Design review of an antibody Fv against a phage NrdH-like glutaredoxin

The starting design was an antibody Fv modelled against a mostly helical patch on an NrdH-like glutaredoxin from unclassified Caudoviricetes.

Target sequence: MATLTVHTKSLAHCPQCDMTIKTALREGLAVDERPGIDTPEREAELVVFKTEHNLAAAPIVEARDDFGRVVDRWAGFRPDKIKEHAA

Starting design: VH: QITLKESGPTLVKPTQTLTLTCTFSGFSVSSTNLLVSWIRQPPGKALEWLALIYNRNRTFNNPSLKSRLTVTKDTSKNQVVLTMTNMDPVDTATYYCAREESPKGLAYWGQGTLVTVSS VL: DIQMTQSPSSLSTSVGDRVTITCRASQGINYDLAWYQQKPGKAPKLLIYEDSTLLSGVASRFSGSGSGTDFTFTISSLQPEDVATYFCQQDYGIFETFGQGTKLEIK

Predicted starting complex, target first:
């Protein structure tokens, strides 16, 4: 079963984070939420997403295969991407 | 076999706090696939969605009831818990817990528990 | 929030008749609509999700169609066991809402 790692905001309301998690669960995907992408503690990690993957909006989502390898990445609420990775 | 069962008081007085539990069998509330709603139905009236607990600890409450509702889970008892403050006779209803199943929709429901709010 | 308006509120018809129930959303909800059957004293039972997809084990006489704001639920040939109240539900938003229900009876 595929897993989505969903990096969510903690300091501000994030409607797209909510919709992403709810939609993923409805499609039968496992969700591994990583909160606080907007916090100082995770600033270096956010910089890597921005510079290496051109992902600058919350949520940041990483689709993983059964071995934990990232097979896709996107930013924001993408129901098309969520459905693509649903089994 | 996944089953859900609501439990709690059947009679509460106005202003009291209602606490209901939903006990799962065949499914763990520690699962990352948790997607559970609380829903109520006043006698002879429409279903009203109250709250959702999803993922590990994310919750969303019906905005019209906002601060009156709290949804938590108790992993040691395999339960989801609804707390509703300041009960009023208009809150008299059958209360359900329900679990969404992939692909979508509320596929698993408890039998419901009638809660009467009266002096 | 998204309001769901169901028509008719009640319906009385004969075994074998075609039954049509409609549900209208106050805004576009794409195909994110479900239909439930509820018998007296029982919890609702999911019949149809994503507008037109029957849940496994649901009889083929039940169907749904529509998109956007206007949705239709049909029983092609009413059976005695179909006496119930039927509800639509939108799940487009995180805050879900139900129609007020249609009580179906046999003459």
């Amino acid at each position: 079963m595929a897993t989505l790692t969903v990096h969510t905001k903690s300091l501000a309301h994030c409607p797209q984070c909510d919709m992403t998690i709810k939609t993923a669960l409805r499609e039968g995907l496992a969700v591994d939420e990583r909160p606080g992408i907007d916090t100082p503690e995770r600033e270096a990690e956010l910089v890597v997403f921005k510079t290496e993957h051109n992902l600058a909006a919350a949520p940041i989502v990483e689709a993983r295969d059964d071995f934990g390898r990232v097979v896709d990445r996107w930013a924001g609420f993408r129901p098309d991407k969520i459905k693509e990775h649903a089994a | 076999q996944i089953t859900l069962k609501e439990s709690g008081p059947t009679l509460v007085k106005p202003t009291q706090t209602l606490t209901l539990t939903c006990t799962f069998s065949g499914f763990s509330v520690s699962s990352t696939n948790l997607l559970v709603s609380w829903i109520r139905q006043p006698p002879g009236k429409a279903l009203e969605w109250l709250a959702l607990i999803y993922n590990r600890n994310r919750t969303f409450n019906n905005p019209s009831l906002k601060s009156r509702l709290t949804v938590t889970k108790d992993t040691s008892k395999n339960q989801v818990v609804l707390t509703m403050t300041n009960m009023d006779p208009v809150d008299t209803a059958t209360y359900y817990c329900a679990r969404e199943e992939s692909p979508k929709g509320l596929a698993y429901w408890g039998q419901g528990t009638l809660v009467t709010v009266s002096s | 929030d998204i309001q769901m308006t169901q028509s008719p509120s009640s319906l009385s018809t004969s075994v074998g008749d075609r039954v049509t129930i409609t549900c209208r959303a106050s805004q576009g909800i794409n195909y994110d609509l479900a239909w439930y059957q509820q018998k007296p004293g029982k919890a609702p039972k999911l019949l149809i999700y994503e507008d037109s997809t029957l849940l496994s084990g649901v009889a083929s006489r039940f169907s749904g169609s529509g998109s956007g704001t206007d949705f239709t639920f049909t029983i092609s040939s009413l059976q005695p066991e179909d006496v119930a109240t039927y509800f639509c539900q939108q799940d487009y938003g995180i805050f879900e809402t139900f129609g007020q229900g249609t009580k179906l009876e046999i003459k």

Numbering runs sequentially along each chain. CDR-H2 lay against target D18, I21, K22, L25 and E33. VH E100 and VL D91 both formed salt bridges with target R26, VL E96 paired with target K22, and VL E50 sat near the like-charged target E27. Nothing was measured: the structures are computed, and every effect on binding reflects how a prediction rated the interface. Each variant was made from, and compared with, the best design so far, called the template.

VH L34V with VL E50R ranked about the same, leaving the template unchanged. VL R50 turned the like-charge approach to target E27 into a salt bridge, while VH V34 lost a marginal contact with target L25. VH Y54 also lost its hydrogen bond to target D18, so gains and losses may have cancelled.

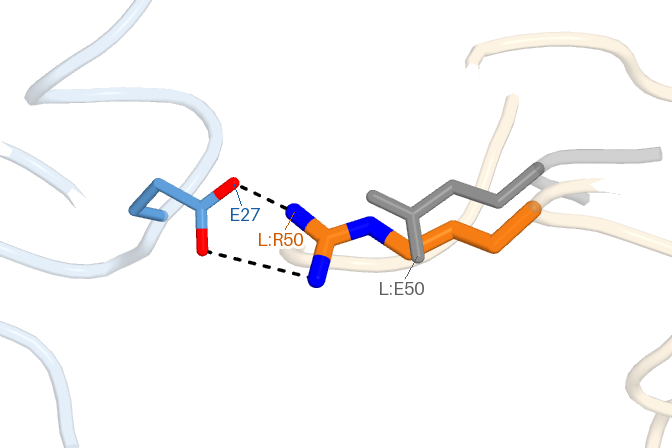
VL E50R is shown beside target E27, with the old side chain gray, the new one orange and the target blue. These views use one predicted model apiece and draw its polar contacts as dashes; only those that persist from model to model count as bonds in the text.

VH S102A, VL D32F and VL T53S together gave a predicted gain and were carried forward. Where VL D32 had made no stable contact, the phenylalanine rested against target T23, F77 and P79. VH A102 gave up a hydrogen bond to the backbone of target G28 and lay against target R26 and E27, while VL position 53 stayed off the interface. Covering a largely nonpolar patch with a ring plausibly helped, though no replacement was tested alone.

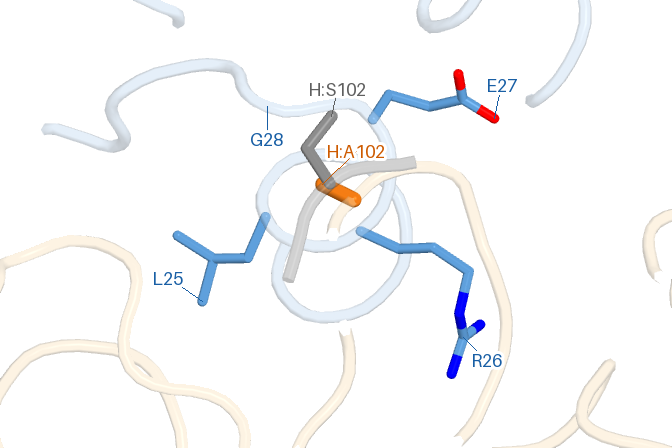
VH S102A is shown with target L25, R26, E27 and G28.

VH L52E with VL Y31H was far inferior by the score. In the template, VH L52 had leaned on target K22, and VL Y31 on target K83. The variant could not be placed reliably, so its contacts cannot explain the loss.

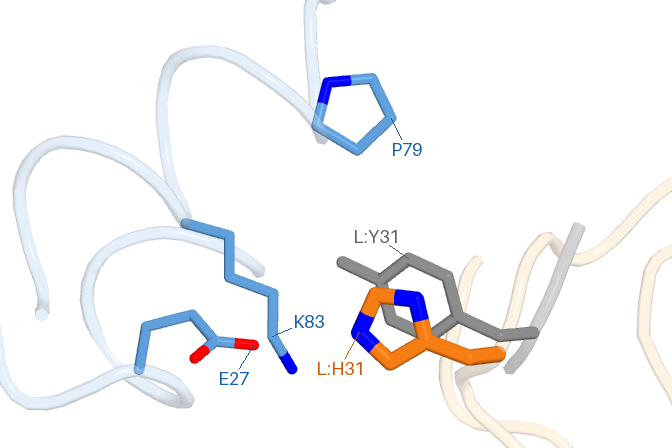
VL Y31H is shown with target E27, P79 and K83.

VH R56Q with VH E100I was predicted to strengthen binding greatly and became the template. VH position 56 had no stable contact before or after. VH I100 surrendered the salt bridge to target R26 and only grazed that residue and target K22. However, target R26 gained hydrogen bonds from the backbones of VH P103 and K104, and a salt bridge from VL E50. Removing one acidic partner may have let the arginine settle among better-placed ones.

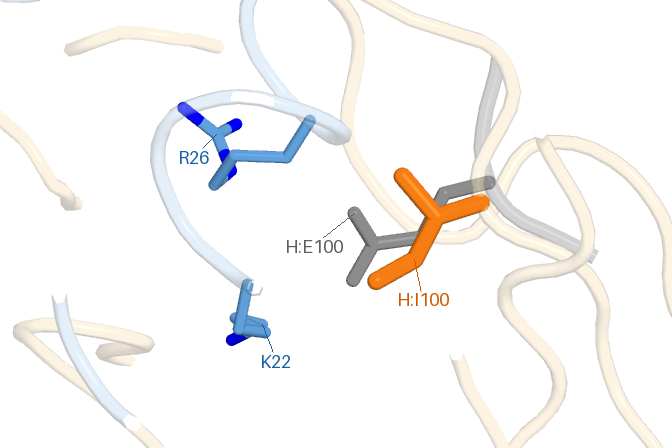
VH E100I is shown with target K22 and R26.

VH Y54R, made alone, ranked better and was kept. The tyrosine had hydrogen-bonded to target D18 and touched target I21, K22 and L25. The arginine retained the contact with target I21 and formed a salt bridge with target E33. A long side chain with a positive tip seems suited to this spot, where a nonpolar surface meets an acid.

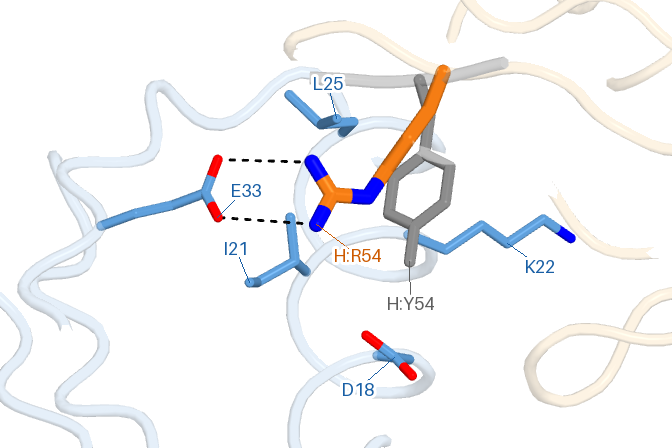
VH Y54R is shown with target D18, I21, K22, L25 and E33.

With VH Q56N and VH A102Q, the modelled interface deteriorated sharply. VH position 56 only brushed target E33 in either form. VH Q102 hydrogen-bonded to the backbone of target L25 and touched target R26 and G28, but VH L35 lost target R26 and VL Y31 lost its bond to the backbone of target P79. The larger side chain may have shifted the Fv.

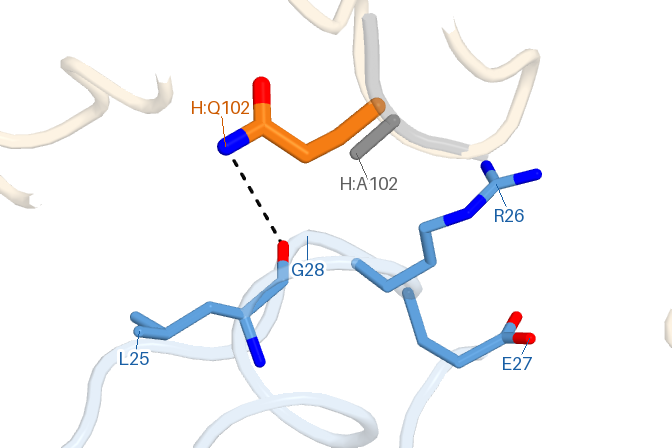
VH A102Q is shown with target L25, R26, E27 and G28.

VH R54K with VL Y92V brought a large predicted loss. VH R54 had bridged to target E33, and VL Y92 had covered target M19 and F77. Lysine keeps the charge with less reach, and valine lacks the ring, but without a dependable model of the complex neither could be blamed.

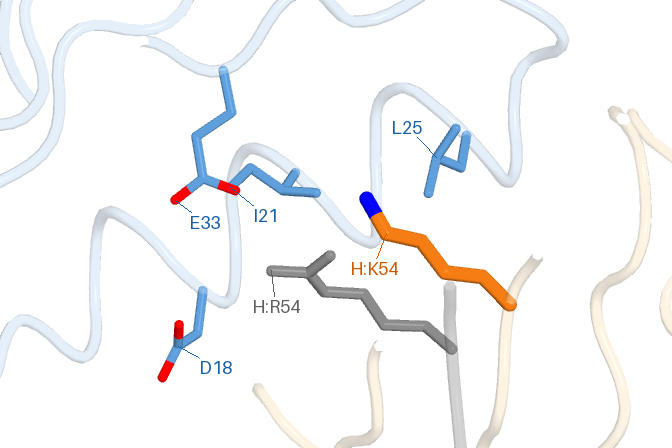
VH R54K is shown with target D18, I21, L25 and E33.

VH L35V with VL F32W ranked far worse. The shorter VH V35 kept target L25 but no longer reached target R26. VL W32 retained the phenylalanine's contacts and added a hydrogen bond to target E27. Meanwhile target R26 lost its bonds to VH P103 and VL E50, suggesting that disturbing its surroundings outweighed the addition.

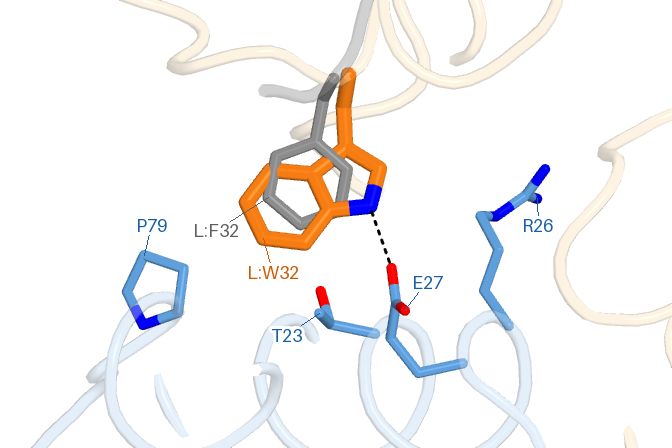
VL F32W is shown with target T23, R26, E27 and P79.

VH R58K, VH T59S and VL I94V were together predicted to weaken binding. The salt bridge from VH position 58 moved from target D18 to target E33, and VL V94 kept target D18 and M19 but lost target K22. VH position 59 made no stable contact in either form. Target R26 lost contacts with VL F32 and E50, which may account for the decline.

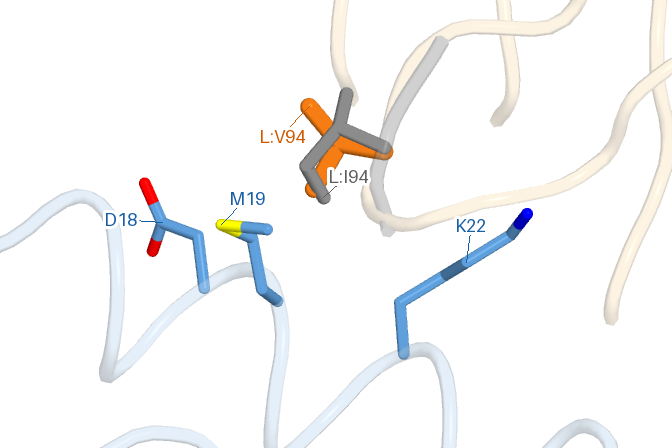
VL I94V is shown with target D18, M19 and K22.

VH F60T with VL N30V was greatly inferior by the score. VH F60 had rested on target D18 and VL N30 had skimmed target P79, whereas neither new residue held a contact. VL Y31 and F32 also lost their hold on target P79, so both ends of the interface appeared to loosen.

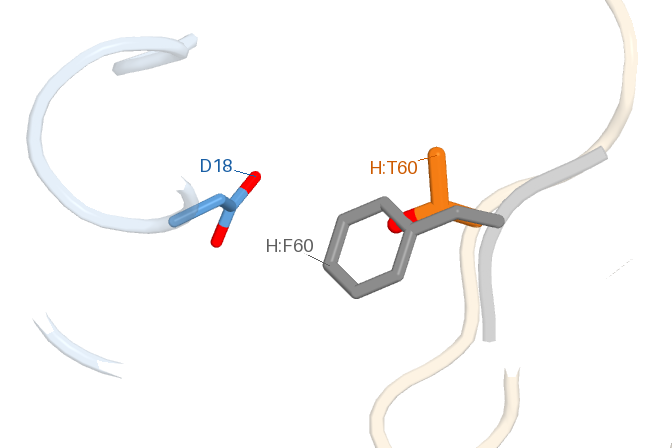
VH F60T is shown with target D18.

VH P103L, VL D91K and VL Y92F produced a large predicted loss, and no trustworthy pose emerged. In the template, VL D91 had formed a salt bridge with target R26, the VH P103 backbone had bonded to the same arginine, and VL Y92 had lain on target M19 and F77. Repulsion from a lysine beside target K22 and R26 is a reasonable but unisolated explanation.

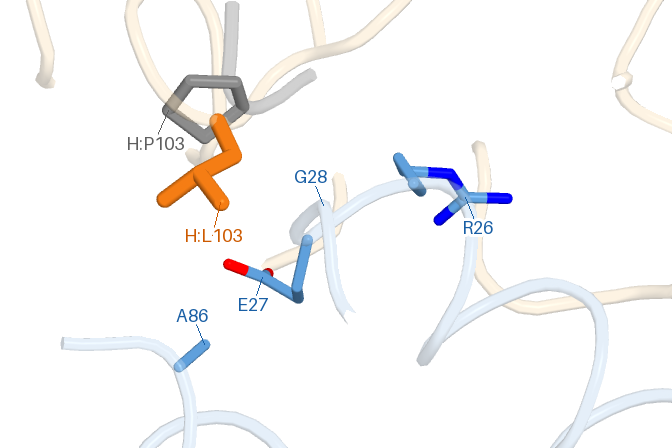
VH P103L is shown with target R26, E27, G28 and A86.

VH R54I, VH A102L and VL E50Q ranked far worse. VH I54 touched target K22 and L25 but could not pair with target E33. VH L102 kept target R26 and lost target E27. VL Q50 exchanged salt bridges with target R26 and K83 for hydrogen bonds to target E27 and K83. The lost charge pairs may have cost more than relieving the repulsion near target E27 returned.

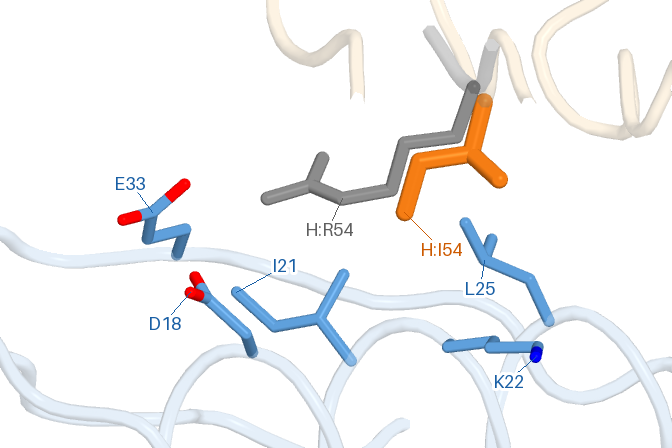
VH R54I is shown with target D18, I21, K22, L25 and E33.

With VH F60N and VL I94E, the modelled interface deteriorated. VH N60 scarcely reached target D18, where the ring had rested. VL E94 left the isoleucine's site on target D18, M19 and K22, hydrogen-bonding to target H13 and touching target P15. Its negative charge lay near target D18, probably an unfavorable pairing.

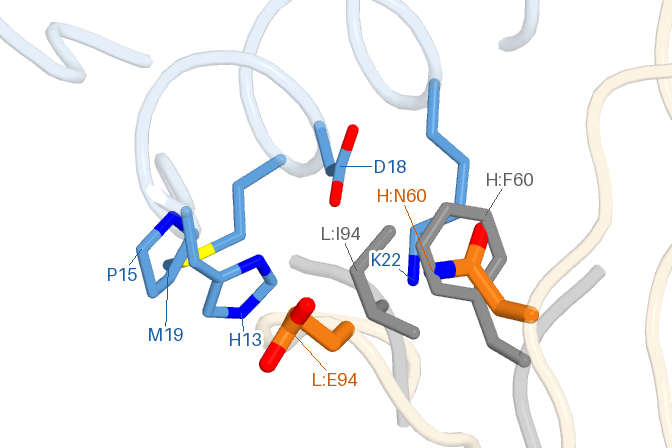
VL I94E and VH F60N are shown with target H13, P15, D18, M19 and K22.

VH R58K with VL I94V was superior by the score and became the template. VH K58 lost the salt bridge and only grazed target D18, while VL V94 kept target D18 and M19 without target K22. These contacts do not explain the gain. The earlier variant containing this pair differed only by VH T59S, which suggests that the threonine mattered indirectly, perhaps by supporting the loop.

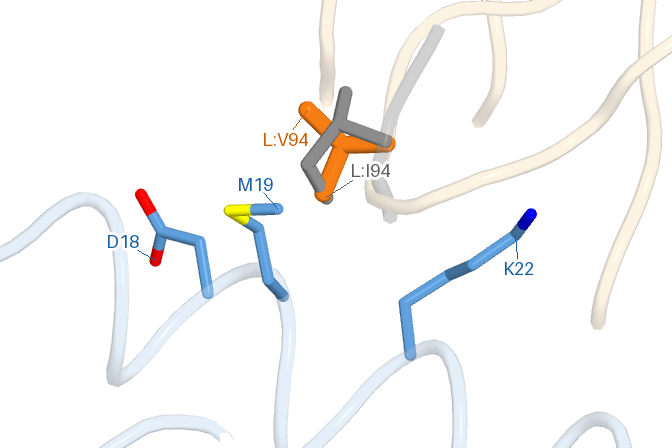
VL I94V is shown with target D18, M19 and K22.

VH L52D alone was predicted to weaken binding and was not kept. The aspartate replaced the leucine's nonpolar contact with target K22 by a salt bridge, but VH A102 and P103 lost contacts with target R26, and VL Y31 lost its bond to target P79. Since the variant with glutamate here also ranked lower, this position seems better suited to meeting the lysine's carbon chain than its charge.

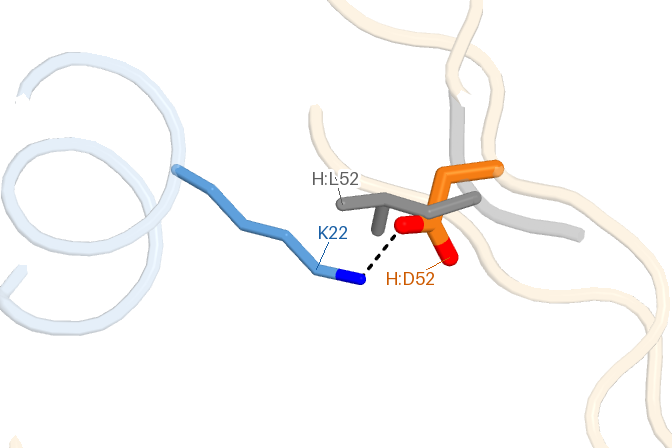
VH L52D is shown with target K22, with the old binder laid onto the new pose.

The best design carried VH Y54R, R56Q, R58K, E100I and S102A with VL D32F, T53S and I94V. It ranked far better than the start, and its interface was predicted with confidence.

Final design: VH: QITLKESGPTLVKPTQTLTLTCTFSGFSVSSTNLLVSWIRQPPGKALEWLALIRNQNKTFNNPSLKSRLTVTKDTSKNQVVLTMTNMDPVDTATYYCARIEAPKGLAYWGQGTLVTVSS VL: DIQMTQSPSSLSTSVGDRVTITCRASQGINYFLAWYQQKPGKAPKLLIYEDSSLLSGVASRFSGSGSGTDFTFTISSLQPEDVATYFCQQDYGVFETFGQGTKLEIK

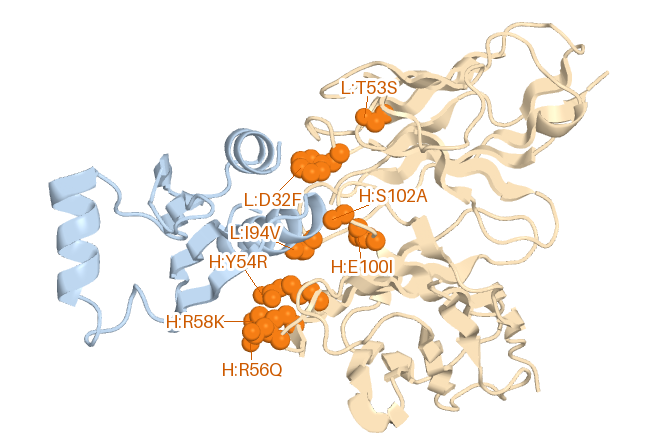
The whole final complex is shown with the target pale blue, the binder pale orange and the side chains that differ from the start as orange spheres.

The predictions favor a binder organized around target R26 and K22. For target R26, that means acids at VL 50 and 91, backbone hydrogen bonds from VH 103 and 104, and nonpolar support from VH L35, a small VH A102 and VL F32, with isoleucine rather than glutamate at VH 100. For target K22, it means leucine at VH 52 and the charge supplied by VL D91. On one flank, they favor arginine at VH 54 for target E33, with VH F60 and a compact nonpolar VL 94 near target D18. On the other, they favor aromatics at VL 31, 32 and 92 over target M19, F77, P79 and K83.

They disfavor an acid at VH 52 and serine at VH 59. Less certainly, because these replacements came in combinations, they disfavor extra bulk at VH 102 or VL 32, lysine at VL 91, an acid at VL 94, and loss of the rings at VH 60 or VL 92. A new hydrogen bond or salt bridge did not yield a predicted gain when the contacts around target R26 frayed.